Engineer: The target is a putative HTH transcriptional regulator from Rhizobium, possibly a single domain of it: MRSFGLCEERGRGLDKSLIEIEAQHLPAPDFISSENSMRVVLFAPKSFAQMSKAEKLRACFFHCVLRWFTHDYMSNATLRERFSLPPEEYQAVSAIIAESIKFDRIAPADPDQGRRNARYVPYWAA

The starting design is a 65-residue minibinder: QEPIEVIDIDMDDEILSRLSPEGRRNYEIFKKHSDSDSDDDDRINALALLVVIELLSKGLIRFSR

Computed backbone of the complex, before any changes:
Amino acid sequence: MRSFGLCEERGRGLDKSLIEIEAQHLPAPDFISSENSMRVVLFAPKSFAQMSKAEKLRACFFHCVLRWFTHDYMSNATLRERFSLPPEEYQAVSAIIAESIKFDRIAPADPDQGRRNARYVPYWAA
Amino acid sequence: QEPIEVIDIDMDDEILSRLSPEGRRNYEIFKKHSDSDSDDDDRINALALLVVIELLSKGLIRFSR
Repeated sequence: MRSFGLCEERGRGLDKSLIEIEAQHLPAPDFISSENSMRVVLFAPKSFAQMSKAEKLRACFFHCVLRWFTHDYMSNATLRERFSLPPEEYQAVSAIIAESIKFDRIAPADPDQGRRNARYVPYWAA
Repeated sequence: QEPIEVIDIDMDDEILSRLSPEGRRNYEIFKKHSDSDSDDDDRINALALLVVIELLSKGLIRFSR
């Protein structure tokens, strides 16, 4: 028997906002402060081929942070899916991950992890 | 690249009072350092993201789409 009162739908408004950001493959948003406000700037969707290296690195970091806050990890597979890339592109995605680690924006979840099923977290969580 | 949507969030006293202590701290750090061209721009953006996620999760803001 299934009870809808006990089967939590994930945070309804929040889930839609997160899904919209990643499902549309938006570049990472910008955040701008003014005296008593915050401005969130959303950009037009881009394919992986259209994104610059800097945009790919920011998208990687943003994806990693979103996964962390939804109690999950980033992996090559999740980031590849975020970029709408097929499995044969795993090395292109691994290069982005490696560069993100080099710039201290993300870190391995376990420093002793092997390459298979490697998981990544934002730099502050390692 | 051209922005498709710009959302301005009024961070008034009511909004700030509903943030967690950590959320308020994150907002104050973002506010203080948001104009910096320092090496920590991604860190500052991460703090802003955390604030926005908290506001969304509490129903205090929503995106129009």

Where does it sit?

Analyst: Across a strand and a neighbouring helical surface. Binder residues I4 to I9 form a strand that pairs with target M38, V40 and L42 through backbone hydrogen bonds. The binder's second helix rests against target F31, S33 and M38, and its third runs over target F31, F61, F62, V65 and F69. All structures and outcomes here are model predictions, with no experimental test behind them. Each trial is compared with the baseline, the best design up to that point.

Engineer: What does E5->R do in the binder's strand?

Analyst: It ranks about level, so the baseline stays. Arginine keeps glutamate's backbone hydrogen bonding and packing with target L42, neither of which needs a particular charge. Elsewhere, binder D39 loses its hydrogen bond to target R105.

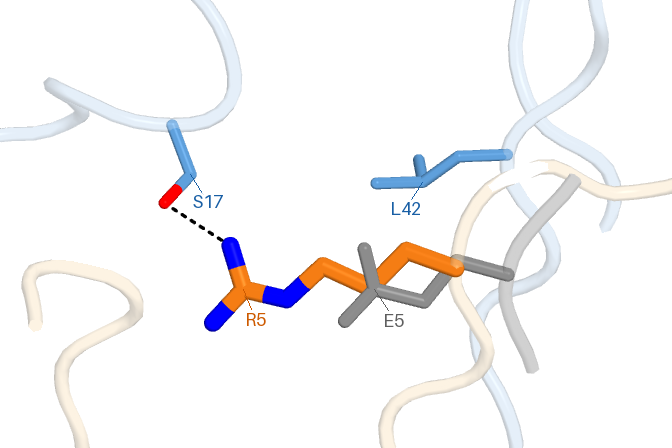
E5->R beside target S17 and L42, with the old side chain gray, the new one orange and target residues blue. In every panel, a dashed line is a polar contact in that particular model; the discussion ignores those that don't recur across predictions.

Engineer: And N45->Q, in the third helix?

Analyst: That ranks far higher and becomes the baseline. Asparagine only rests against target F31. Glutamine keeps that contact, hydrogen bonds to the F31 backbone and to target R58, and lies against R58 and F62. Its extra methylene probably lets the amide reach partners on both the target's strand and its helix. The gain comes despite binder D42 losing its salt bridge to target R105.

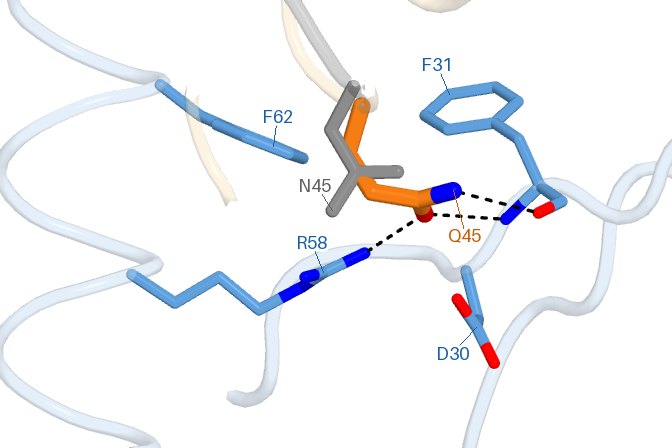
N45->Q among target D30, F31, R58 and F62.

Engineer: How does A48->I fare, one turn along?

Analyst: Far worse than the baseline. Isoleucine meets the same target residues as alanine, F31 and M38, while binder Y27 loses M38 and other contacts rearrange. My inference is that alanine already fills the space, and a bulky branched side chain crowds its neighbours.

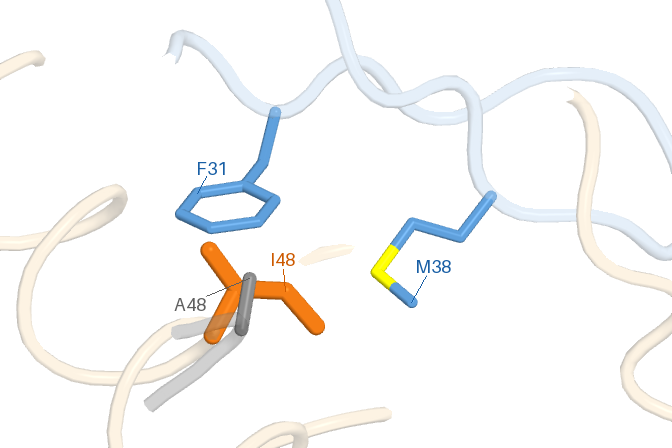
A48->I with target F31 and M38.

Engineer: What about S34->A in the second helix?

Analyst: The ranking hardly moves, and serine stays. Both residues only graze target S33, so the hydroxyl appears to contribute little to the interface.

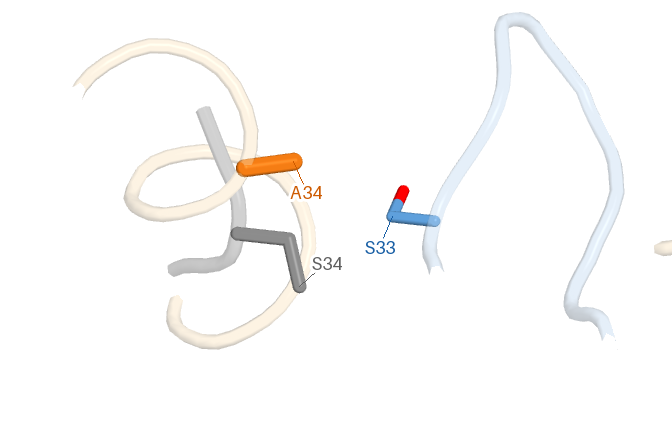
S34->A next to target S33.

Engineer: Back in the third helix, what comes of A46->L?

Analyst: It ranks lower. Alanine touches target F61, whereas leucine also reaches F62, V65 and W124. However, the binder settles into a different position, with its Q45 losing target F62 and its L49 losing target L66. The added hydrophobic contact seems to come at the expense of the surrounding fit.

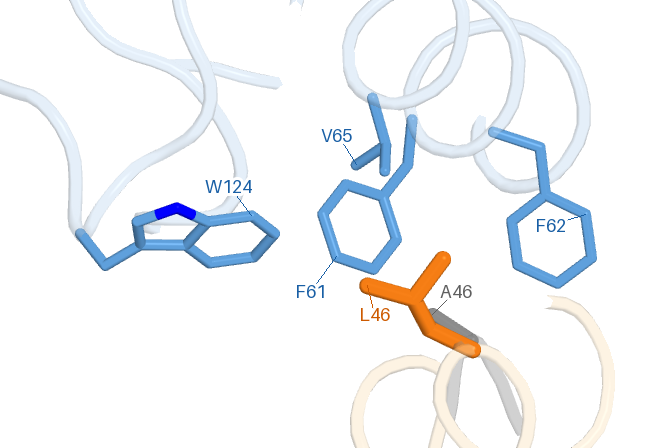
A46->L among target F61, F62, V65 and W124.

Engineer: Where does I9->K, at the end of the strand, leave the design?

Analyst: Much lower in the ranking. The backbone pairing with target M38 survives, but further along, binder I7 loses target L42 and binder E2 loses its hydrogen bonding to target A44. Position 9's own contacts don't explain the drop. Possibly a charged side chain is a poor substitute where isoleucine supports the strand.

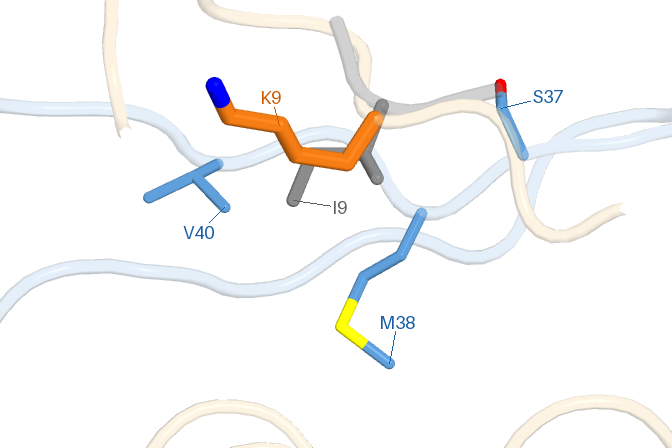
I9->K near target S37, M38 and V40.

Engineer: What happens with E2->W, in the N-terminal loop?

Analyst: It ranks much the same and is not kept. Tryptophan pairs with target A44 through the backbone, just as glutamate does, and its large ring finds no new partner.

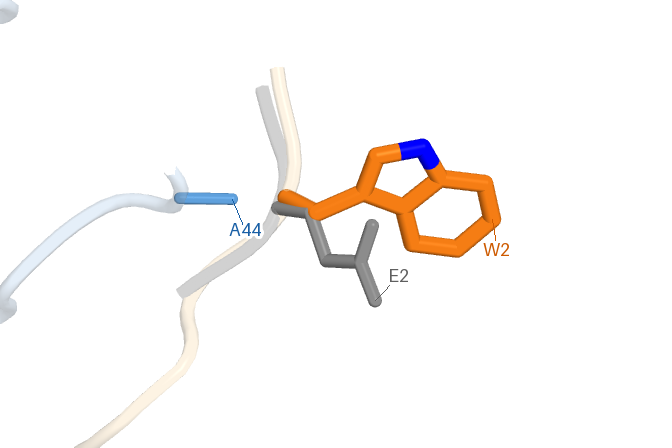
E2->W beside target A44.

Engineer: And I7->F, within the strand?

Analyst: Neither higher nor lower to any real degree. Isoleucine lies against target V40 and L42, while phenylalanine lies against K16 and L42. Both keep the backbone pairing with V40, so this looks like an even exchange of side-chain contacts.

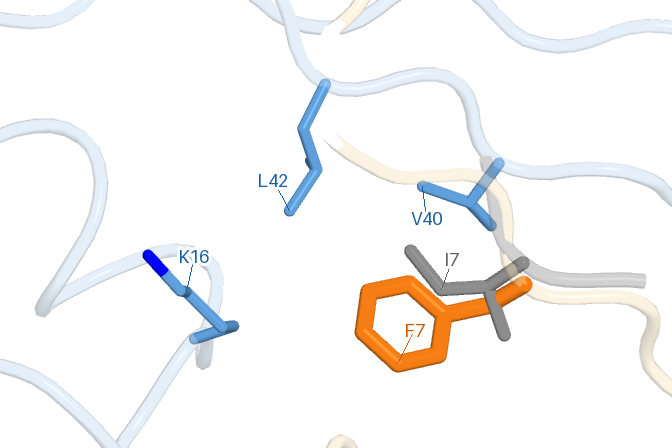
I7->F with target K16, V40 and L42.

Engineer: How does A48->D compare?

Analyst: It ranks far worse. Aspartate still touches target F31 and M38 and adds a hydrogen bond to S33, but the binder moves and its E2 no longer pairs with target A44. That new bond probably cannot repay the cost of pressing a larger, charged group against nonpolar side chains.

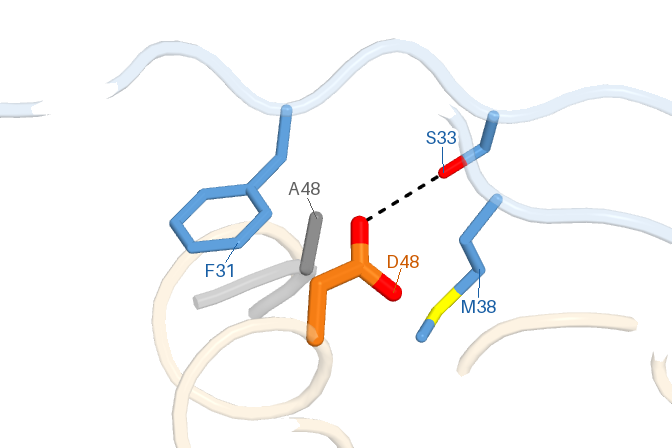
A48->D among target F31, S33 and M38.

Engineer: What is the result for I7->V?

Analyst: Effectively a tie, so isoleucine remains. Valine gives up the side-chain contacts with target V40 and L42 but preserves the backbone pairing with V40. Together with phenylalanine, this suggests that the main chain matters more here than the size of the hydrophobic group.

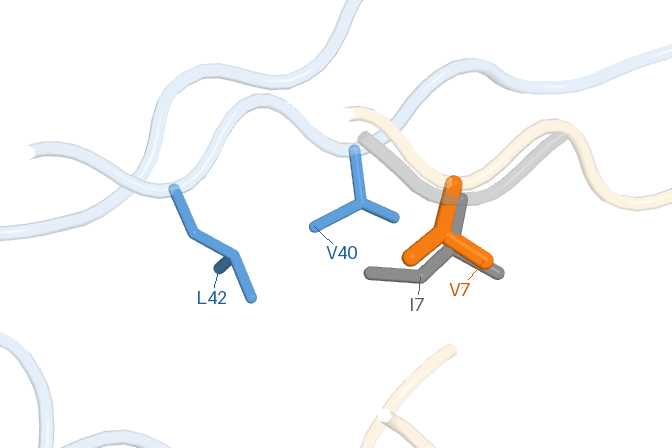
I7->V beside target V40 and L42.

Engineer: Near the binder's C-terminus, what does F63->M do?

Analyst: It leaves the ranking about where it is. Phenylalanine touches target E20, I21 and L42, and the more flexible methionine touches V40 instead. This loop seems able to rest in different ways, and the mutation is not carried forward.

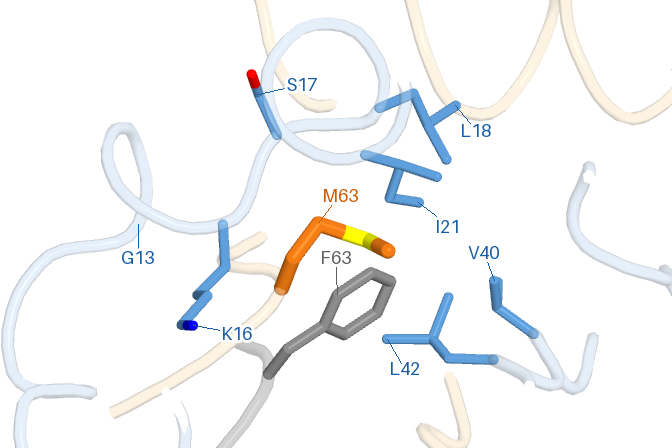
F63->M near target K16, I21, V40 and L42.

Engineer: And Q1->V, at the other end?

Analyst: That one ranks worse. Glutamine lies against target P27 and F43 and hydrogen bonds to K46, while valine retains only F43. Valine is shorter and has no polar group, which plausibly accounts for both the lost contacts and the outcome.

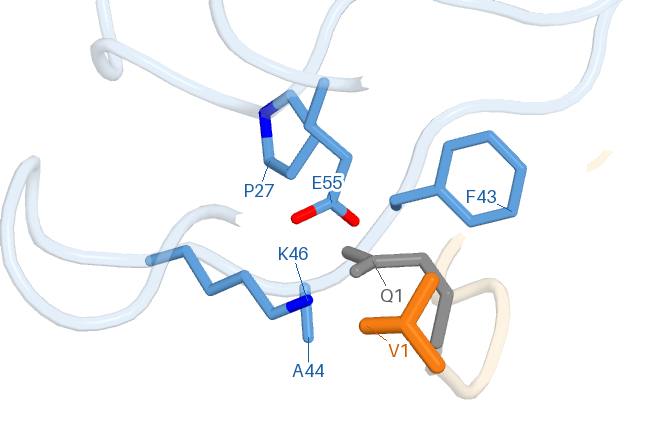
Q1->V with target P27, F43, A44 and K46.

Engineer: What do the predictions say about A48->S?

Analyst: It ranks lower, though the fall is smaller than with isoleucine or aspartate. Serine keeps the contacts with target F31 and M38, but its hydroxyl gains no hydrogen bond to the target, and binder E2 again loses its pairing with target A44. All three replacements fit a tight, nonpolar spot that suits a methyl group.

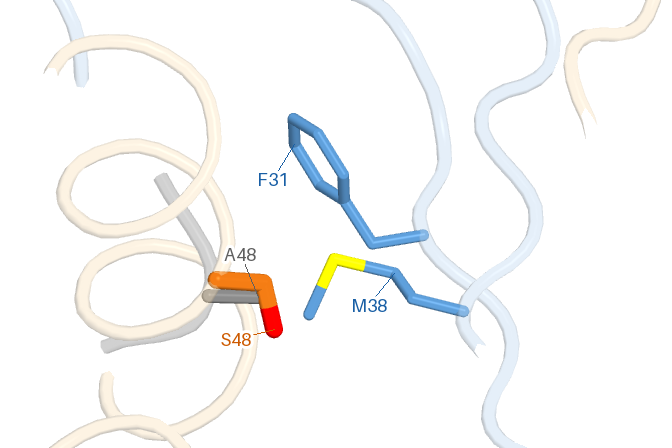
A48->S against target F31 and M38.

Engineer: What about R43->F, early in the third helix?

Analyst: The two designs rank about equally, and arginine stays. It touches target R105 and Y123, which puts two positive charges close together. Phenylalanine removes that pairing and touches target W124, while binder D42 switches its salt bridge from target R58 to R105. The gains and losses may simply cancel.

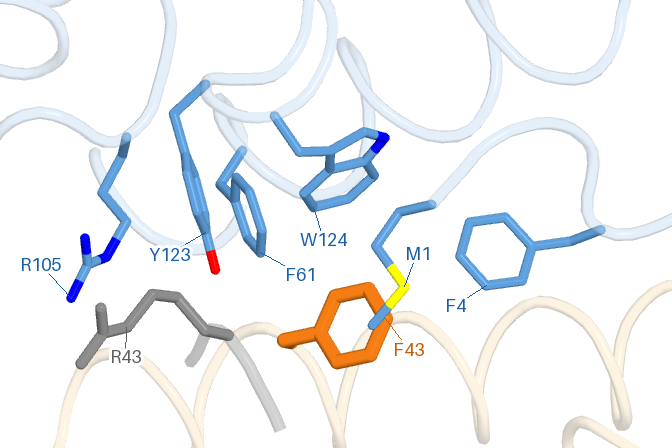
R43->F near target F61, R105, Y123 and W124.

Engineer: In the binder's second helix, how does K31->I fare?

Analyst: Its rank is essentially unchanged. Lysine hydrogen bonds to the backbone of target E35, whereas isoleucine only brushes target S33. That bond appears dispensable, but replacing it offers no advantage.

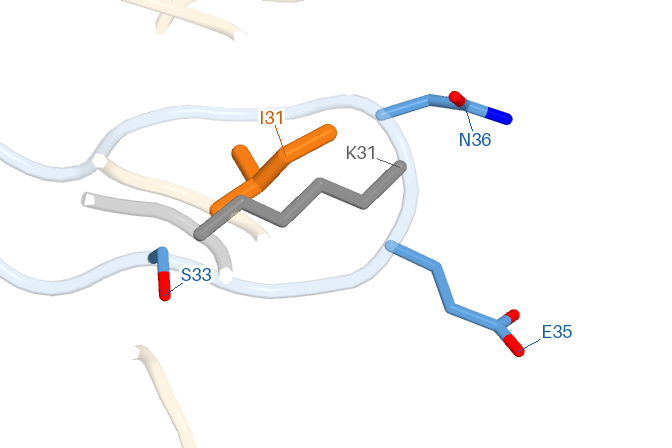
K31->I near target S33, E35 and N36.

Engineer: What follows from Q1->Y?

Analyst: The design ranks lower. Tyrosine makes only glancing contact with target A44, giving up glutamine's contacts with P27, F43 and K46, and binder E2 loses its backbone pairing too. Valine and tyrosine both lack the K46 hydrogen bond, so a flexible polar side chain seems better suited to holding this end down.

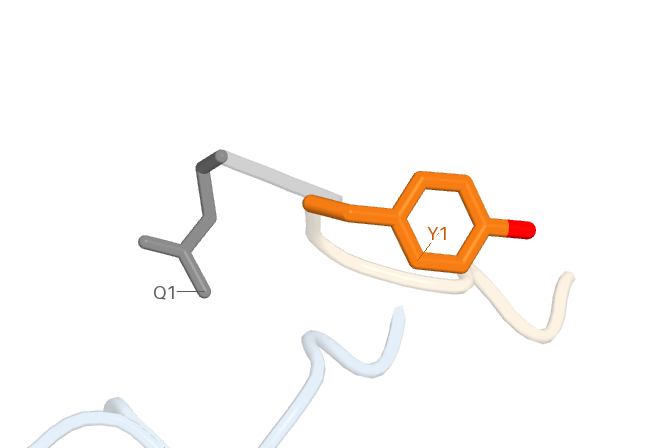
Q1->Y with the old binder overlaid on the new pose, and no target residue near enough to be drawn.

Engineer: And I9->T?

Analyst: It ranks worse, though less severely than lysine. Threonine is beta-branched like isoleucine and keeps the backbone pairing with target M38, so the local contacts again give no clear explanation. Both replacements are more polar than isoleucine, which suggests that hydrophobic character matters here.

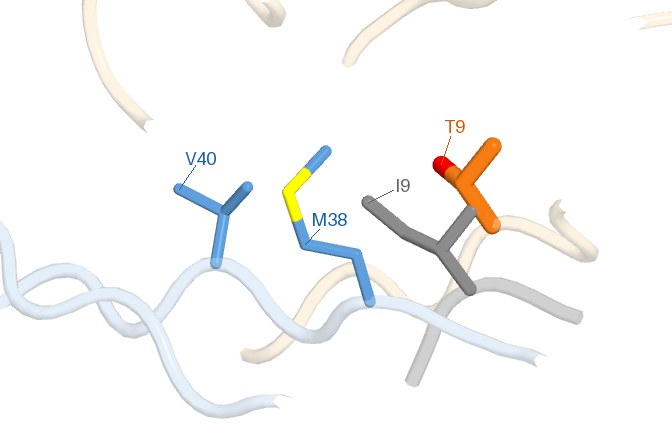
I9->T beside target M38 and V40.

Engineer: What does E5->R do now that the baseline carries Q45?

Analyst: It ranks higher and becomes the new baseline. Its own contacts with target L42 match glutamate's, so they don't explain the gain. Elsewhere, binder D41 forms a salt bridge with target R58, binder M11 reaches target M38 and binder A46 reaches target W124, while binder I4 and I7 lose some packing. The benefit may be indirect, and since the same mutation is neutral in the starting design, it appears to depend on context.

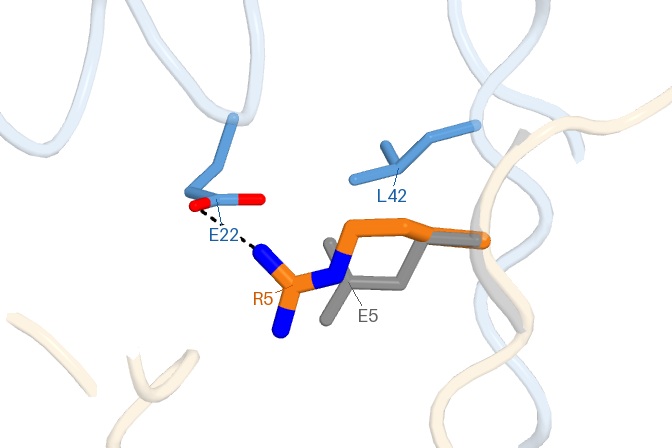
E5->R near target E22 and L42.

Engineer: How does the neighbouring I4->V compare?

Analyst: It ranks on a par with the baseline and is not adopted. Valine preserves the backbone pairing with target L42 and the contacts with F43 and A44, so the smaller branched residue seems sufficient. The salt bridge from binder D41 to target R58 disappears without an evident cost, which cautions against crediting it for the previous gain.

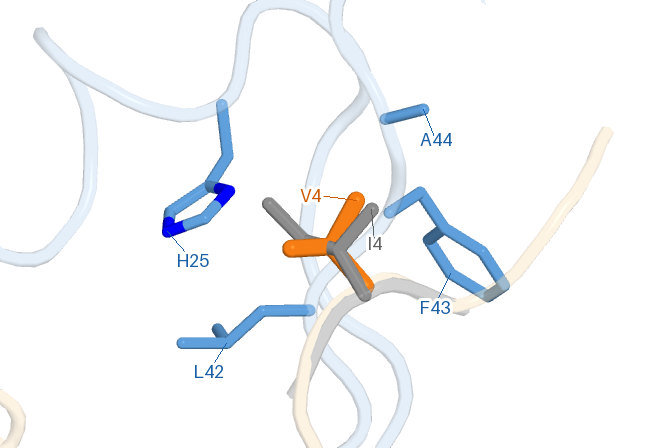
I4->V among target H25, L42, F43 and A44.

Engineer: Which design comes out best overall?

Analyst: The one carrying E5->R/N45->Q, which ranks far higher than the start and has a confidently predicted interface. Its sequence is: QEPIRVIDIDMDDEILSRLSPEGRRNYEIFKKHSDSDSDDDDRIQALALLVVIELLSKGLIRFSR

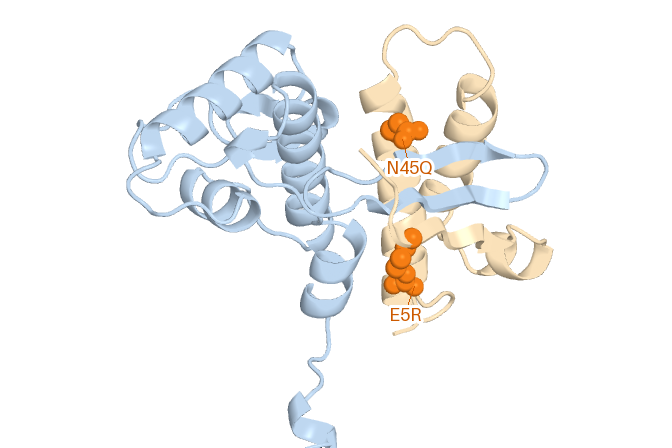
The whole final complex, with the target pale blue, the binder pale orange and the side chains that differ from the start as orange spheres.

Engineer: So what does this target want from a binder?

Analyst: The predictions favor a strand paired along target M38, V40 and L42, together with a helix fitted closely over target F31 and the hydrophobic surface from F61 to F69. On that helix, the clearest preference is for glutamine at binder position 45, long enough to hydrogen bond to both the target's F31 backbone and R58. Small alanines are favored at 46 and 48. Binder F30, L49, L50, V52 and I53 supply hydrophobic contact around them, although no trial varies those residues.

Along the strand, the predictions favor isoleucine at binder position 9, glutamine at 1 for reaching target K46, and arginine at 5 once Q45 is present. Positions 4 and 7 accept the other hydrophobic residues tried, and 2, 31, 34, 43 and 63 each tolerate a substitution without gain.

The things to avoid are bulk, charge or polarity at binder position 48, a large side chain such as leucine at 46, polar replacements at 9, and losing the amide at 1. Extra contacts seem to help only when the rest of the predicted fit can accommodate them.